# A minibinder against a bacterial DUF6974 domain-containing protein

Target, DUF6974 domain-containing protein: MDAPKFTSFTTCDFLNEVDLDMFHQVVEATAPYWVEEMKKRGLLRWSMNRVWNSEGEVYRLIMVYEYKDEAAYKDNRAYIDNAFKKNEAFQKLKPTAKFATSRCTVISEV

Starting binder: MTMEEREKKFEELEKKIEKKAKSNKKNAKRYLLLLFYFLVFGPFALETESDERFDSFMEVVKKLVEKD

Predicted starting complex, target first:
């Protein structure tokens, strides 16, 4: 029996395009390393998407993580948590970007 | 390159970003955000098997530090 497909969406909101571009460049420069490690743990696909709206200025990225199943997500969660080791920079620097993650089981696809 | 050499280069760049954030009040928040990304994502570069990938990441950050 196939396990349900599992997807997470992380929305990143920035104050301006410069901050967004800086995040994009830094993350992209390191992605080959951590994406490769995540694929060993059942990540199927990662994408970074620049949100494009027809009305108003939006400085938003959406990172999409597609996992084989929920177990792969949990394994990758453990990898990410261990790799960052409760980084204290998170607490001291208080980044101006806002992140929110939605975790989803795929319930229909064509 | 040895891990010790990578860690020295990493620390030097970290200090450069910190100095830039303190000396450039107009863009201080941008340099503090860069410092945050460097400290969060930089360890992946430290652990890479490839000196070329480590150097490439360090160059990306160096260019961002010099930007006003």
């Amino acid at each position: 029996m196939d396990a349900p497909k599992f997807t997470s969406f992380t929305t990143c909101d920035f104050l301006n395009e410069v901050d967004l571009d800086m995040f994009h460049q830094v993350v992209e420069a390191t992605a080959p390393y951590w994406v490769e490690e995540m694929k060993k743990r059942g990540l199927l696909r990662w994408s970074m998407n620049r949100v494009w709206n027809s009305e108003g200025e939006v400085y938003r990225l959406i990172m999409v993580y597609e996992y084989k199943d929920e177990a792969a997500y949990k394994d990758n969660r453990a990898y990410i948590d261990n790799a960052f080791k409760k980084n204290e920079a998170f607490q001291k620097l208080k980044p101006t970007a806002k992140f929110a993650t939605s975790r989803c089981t795929v319930i229909s696809e064509v | 390159m040895t891990m010790e050499e990578r860690e020295k280069k990493f620390e030097e760049l970290e200090k450069k970003i910190e100095k830039k954030a303190k000396s450039n009040k107009k863009n201080a928040k941008r340099y503090l955000l860069l410092l945050f990304y460097f400290l969060v994502f930089g360890p992946f570069a430290l652990e890479t098997e490839s000196d070329e990938r480590f150097d490439s990441f360090m160059e990306v950050v160096k260019k961002l530090v010099e930007k006003d």

All structures and binding effects described here were predicted by computation, not measured.

## Binder helices 2 and 3 near target M22 and Q25

The first candidate, L34F, probably left the binder holding the target less tightly, according to the prediction. L34 had rested against target M22. The candidate could not be placed reliably on the target, so the cause stayed uncertain, and the starting binder remained the running best.

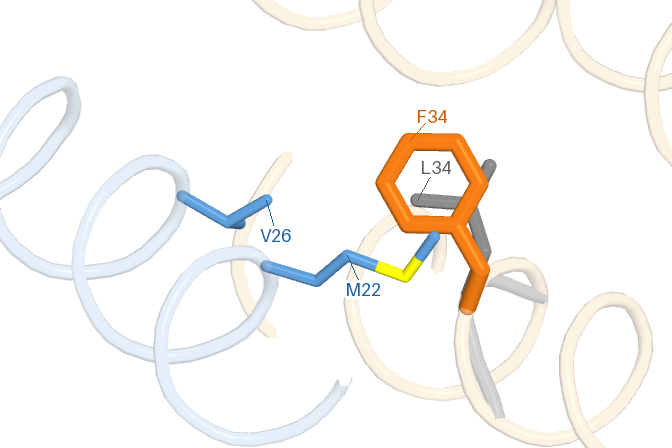
L34F beside target M22 and V26, with the old side chain gray, the new one orange and target residues blue. In every panel, a dashed line is a polar contact in that particular model; the description keeps to bonds found in a majority of the models.

V60S against the running best: weaker predicted binding. V60, in helix 3, had touched target Q25 and A29. The smaller, polar serine may have given up useful packing, but no dependable bound structure emerged to confirm this.

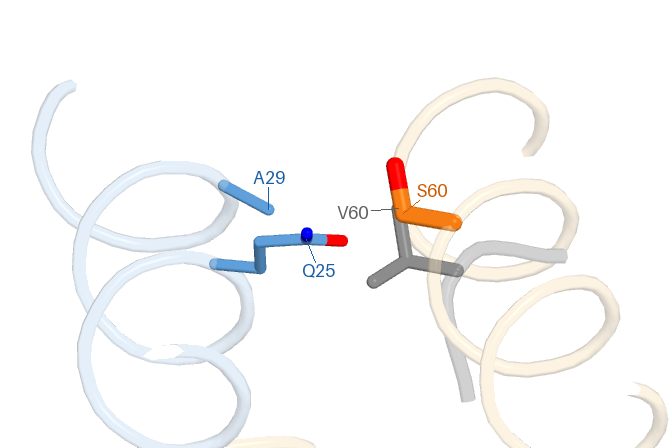
V60S with target Q25 and A29.

## Helix 2 and the patch around target L93

The computed verdict on F36L was greatly improved binding. Phenylalanine had lain against target F90, L93 and P95, whereas leucine settled against A89, K92 and L93. Binder Y37 and V40 also gained contact with target L93, suggesting that the smaller hydrophobic side chain let the helix seat better. This candidate became the running best.

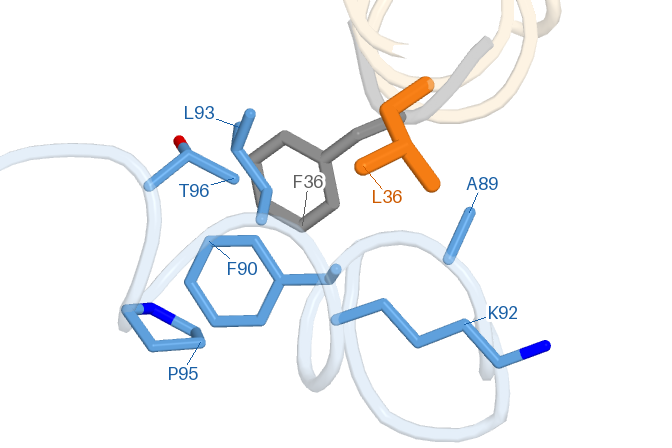
F36L with target A89, F90, K92, L93 and P95.

V40T appeared to have little effect on predicted binding. Threonine kept valine's contacts with target F84, F90 and L93 but lost A89, while a backbone hydrogen bond to target N87 formed. Gain and loss may have offset each other, and the replacement was not kept.

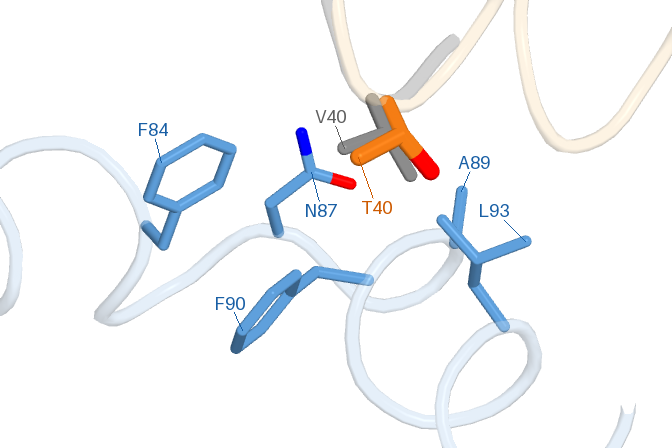
V40T among target F84, N87, A89, F90 and L93.

Once L36D was introduced, the modelled interaction weakened sharply. Aspartate reached target L93 but no longer A89 or K92, and binder Y37 lost its own contact with L93. A short, charged side chain was probably costly to bury on this largely nonpolar patch.

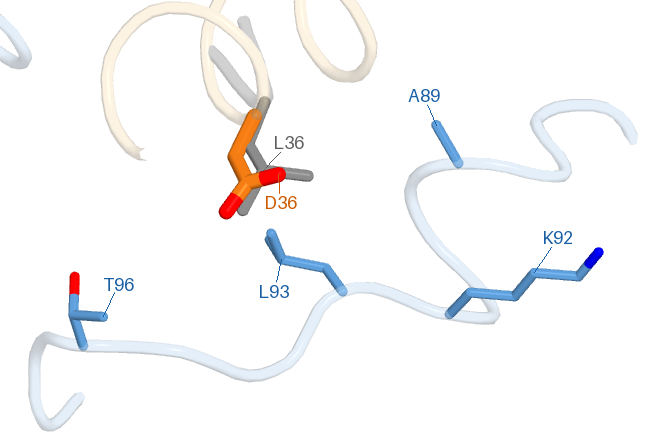
L36D with target A89, K92, L93 and T96.

Applied to the running best, L36M with Y37F strongly disfavored predicted binding. Methionine met target F90, L93 and P95, as the original phenylalanine had. Binder F37 still touched target M22, F23 and V26, but lost L93 and, lacking a hydroxyl, the hydrogen bond to the target's D19 backbone. Binder R53 also left target P32. Either replacement could have been responsible.

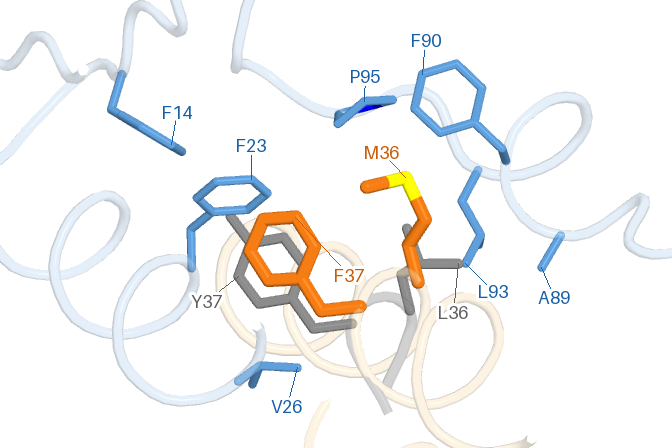
L36M and Y37F with target F23, V26, F90, L93 and P95.

## The binder's C-terminal region and the end of helix 2

K67S probably left the binder attached about as tightly in the prediction. This loop lysine had only grazed target D21, and serine made no lasting contact, so there seemed little to lose. K67 stayed.

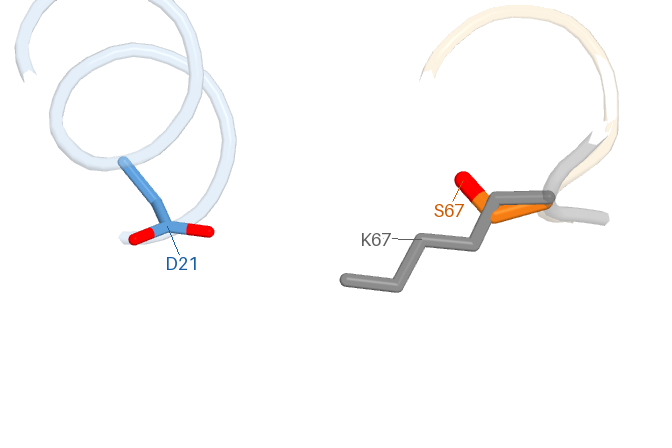
K67S near target D21.

L64R compared with the running best: far weaker computed binding. Leucine had nestled against target M22 and Q25. Arginine touched target D21 and M22 and hydrogen-bonded to Q25, which perhaps could not repay the cost of putting a charge where a compact hydrophobe had been.

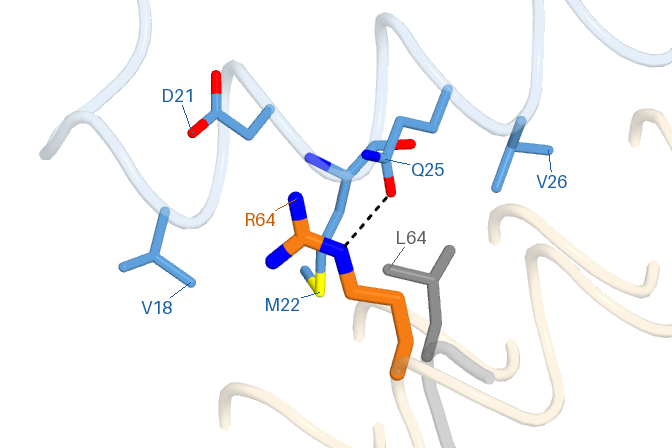
L64R with target V18, D21, M22, Q25 and V26.

The predicted verdict on T48S was improved binding. Threonine had leaned on target Y33, which serine only brushed. Elsewhere, binder F44 gained contact with target T30, and binder K67 formed a salt bridge with target D21. Removing a methyl group may have let the binder settle more favorably. T48S joined F36L in the running best.

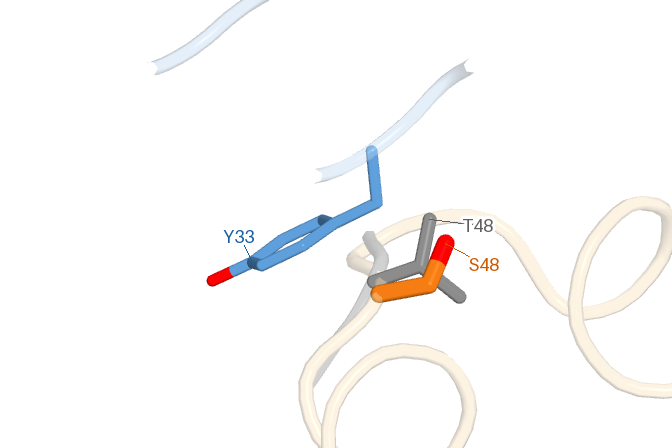
T48S beside target Y33.

## The aromatic center and its flanks

Y37M with L64M appeared to impair predicted binding severely. Binder M37 kept target M22, F23 and L93 but lost V26, which binder M64 added to leucine's contacts. Binder F41 traded target F23 and L93 for T30, and binder L33 left target T96. Losing the tyrosine ring may have loosened the central packing, although neither replacement was tested alone.

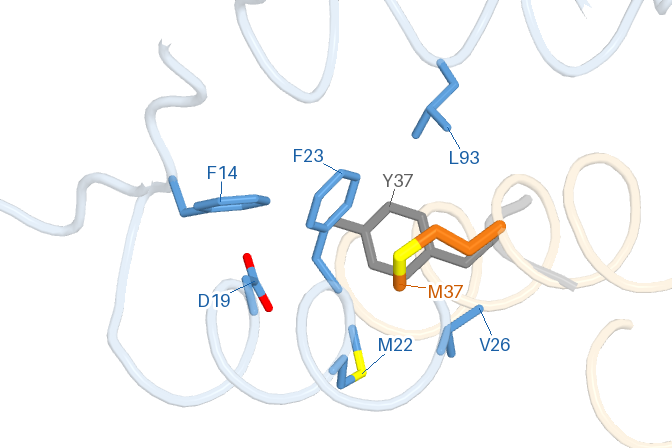
Y37M with target D19, M22, F23, V26 and L93.

Once F44M was introduced, the computed interaction weakened. Phenylalanine had spanned target T30, Y33, W34, A83 and F84. Methionine missed T30 and A83, and binder V40 lost target L93. A broad ring presumably filled this aromatic pocket better than a flexible chain.

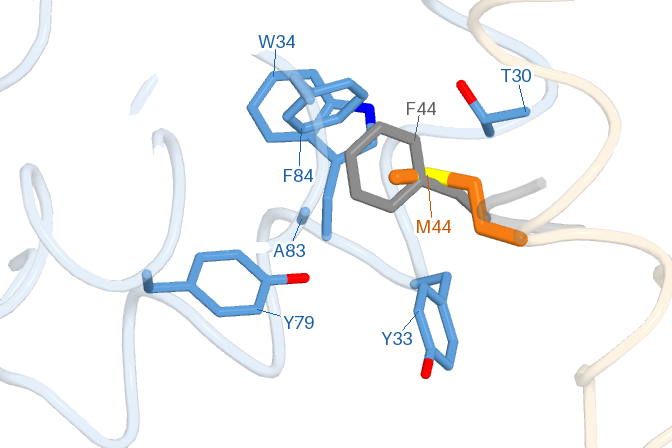
F44M among target T30, Y33, W34, A83 and F84.

Applied together to the running best, L36R and L64M heavily disfavored modelled binding. Arginine exchanged leucine's packing against target A89 and K92 for contact with L93 and a hydrogen bond to the K94 backbone. Binder M64 kept target Q25 but lost M22. Binder Y37 gained a hydrogen bond to target D19 while losing L93. The new polar contacts apparently did not make up for the packing the pair gave away.

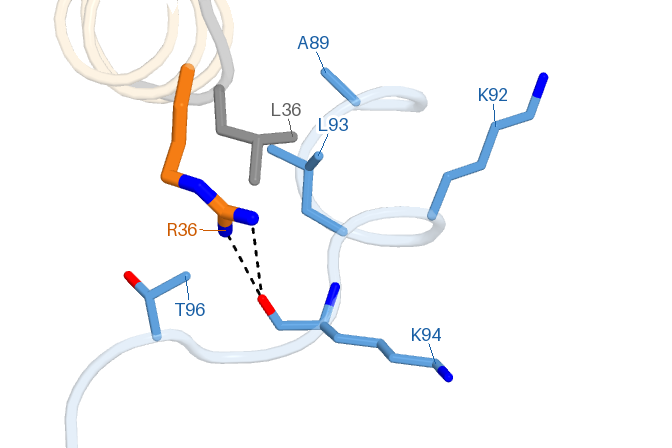
L36R with target A89, K92, L93, K94 and T96.

K67R probably left the predicted grip on the target about as tight. Arginine preserved lysine's salt bridge to target D21, consistent with either positive side chain serving here. The running best was unchanged.

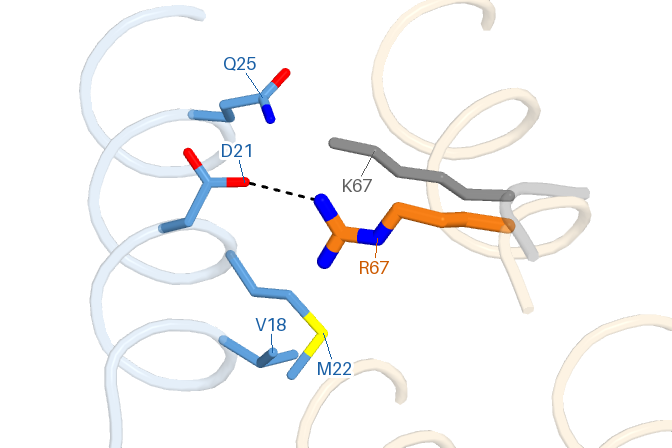
K67R with target V18, D21, M22 and Q25.

L34F plus L36Q against the running best: much weaker predicted binding. Binder F34 touched target V26 as well as M22, while Q36 left target A89 and K92 for L93. Farther along, binder F44 lost target T30 and Y33, although binder F41 and A45, respectively, picked them up. L34F had already been unfavorable alone, so the loss could not be assigned solely to the polar glutamine.

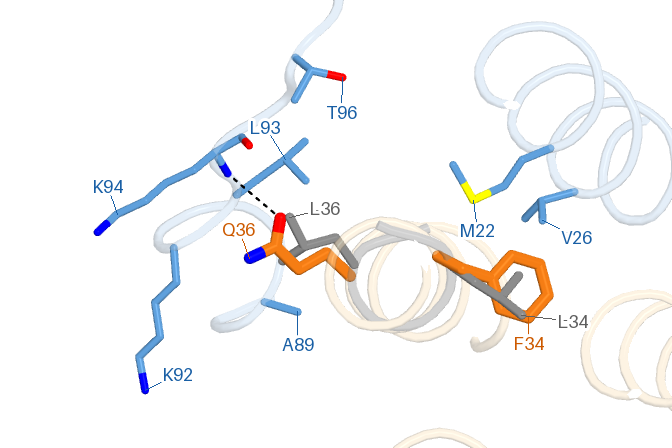
L34F and L36Q with target M22, V26, A89, K92 and L93.

## Contacts near target N87 and P32

The computed verdict on V40T with R53I was improved binding. Threonine again gave up target A89 and made a backbone hydrogen bond to N87, now adding a hydrogen bond to the F90 backbone. Isoleucine lost arginine's salt bridge to target E36 but covered Y33 as well as P32. Binder S48 also closed against target Y33, and binder Y37 hydrogen-bonded to the target's D19 backbone. V40T had been neutral in an earlier background and R53I was never tried alone, so the credit went to the pair. Both entered the running best.

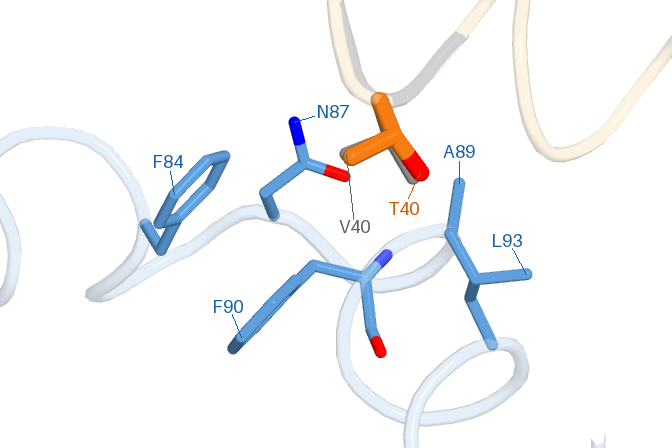
V40T with target F84, N87, A89, F90 and L93.

I53Y appeared to impair modelled binding greatly. Tyrosine kept target P32 but lost Y33, as did binder E47. The bulky ring may have been unable to fit where isoleucine had.

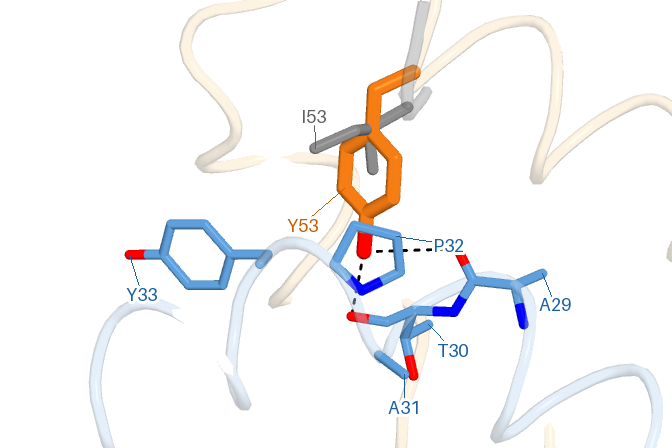
I53Y with target A29, T30, P32 and Y33.

## Along the target helix from D19 to T30

Once A45N and V60N were introduced, the predicted interaction weakened drastically. Binder A45 had lightly touched target T30, and V60 had lain against target Q25 and A29. No trustworthy placement was found, leaving no new contacts to interpret. The result echoed V60S, though either asparagine could have contributed.

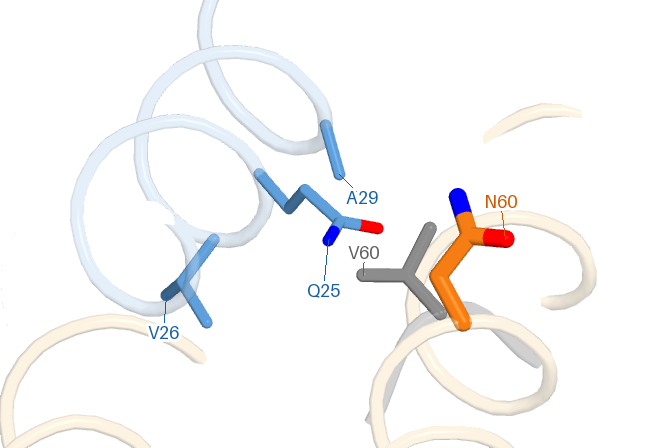
V60N laid onto the earlier design's pose, with target Q25, V26 and A29.

Applied to the running best, L33R was roughly neutral for computed binding. Leucine's packing against target D19 and M22 gave way to a salt bridge with D19 and a hydrogen bond to T96. Binder Y37 switched its hydrogen bond from the backbone of target D19 to its side chain. Polar contacts seemed to stand in for the lost packing, and L33 was retained.

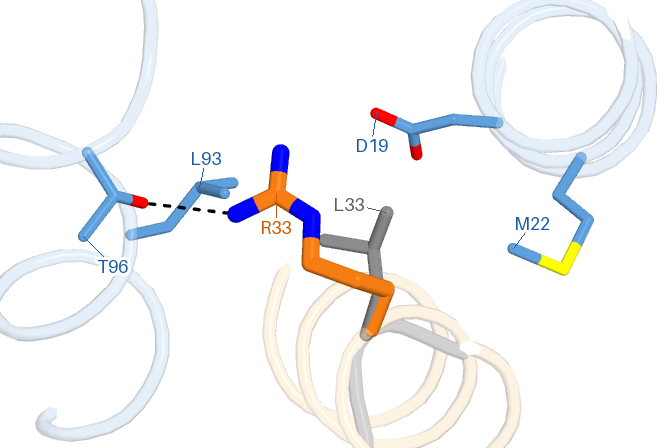
L33R with target D19, M22, L93 and T96.

L36P with L64R probably left the binder far less tightly bound, as modelled. Proline kept target K92 and L93 but lost A89, and arginine again hydrogen-bonded to target Q25. Binder R30 and L33 both lost target M22. Proline may have distorted helix 2, but L64R alone had already carried a large predicted penalty.

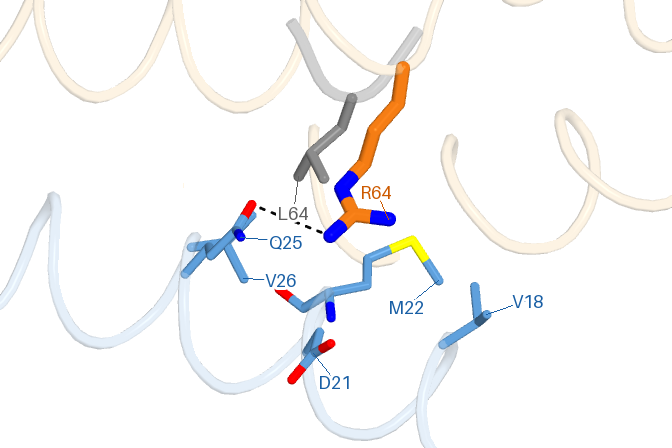
L64R beside target V18, D21, M22, Q25 and V26.

## The whole interface

The overall best design carried F36L, V40T, T48S and R53I, and was predicted to bind far better than the starting binder, with a confidently modelled interface.

Final binder: MTMEEREKKFEELEKKIEKKAKSNKKNAKRYLLLLLYFLTFGPFALESESDEIFDSFMEVVKKLVEKD

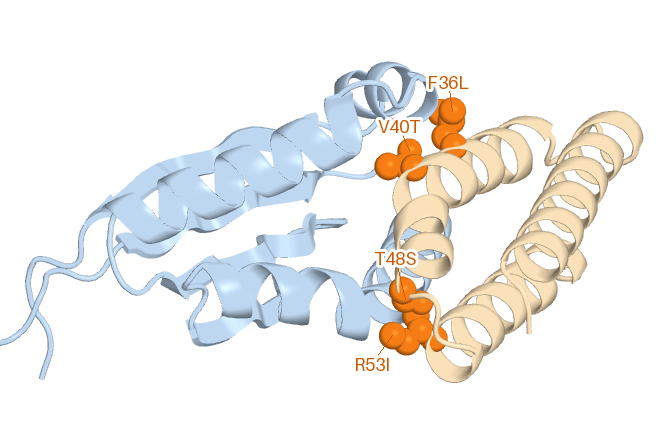
The final complex, with the target pale blue, the binder pale orange and side chains that differ from the start as orange spheres.

The predictions favored a largely hydrophobic helix 2 face with closely fitted side chains. Binder position 36 did best as leucine, against target A89, K92 and L93. Phenylalanine and aspartate were far poorer there, as was every pair that removed the leucine. Position 44 preferred phenylalanine to methionine among target Y33, W34 and F84. Binder Y37 linked target D19, M22, F23, V26 and L93 and looked worth keeping, though it was replaced only in pairs.

Around this center, the predictions favored compact binder residues: S48 beside target Y33, T40 together with I53, and the aliphatic L34, V60 and L64 along the target helix bearing M22 and Q25. Binder positions 33 and 67 tolerated the changes tried. The choices to avoid were large rings at 34 and 53, polar side chains at 60, and charge at 36 or 64. On this target, an added hydrogen bond or salt bridge was no assurance of tighter predicted binding when it came at the cost of nonpolar packing.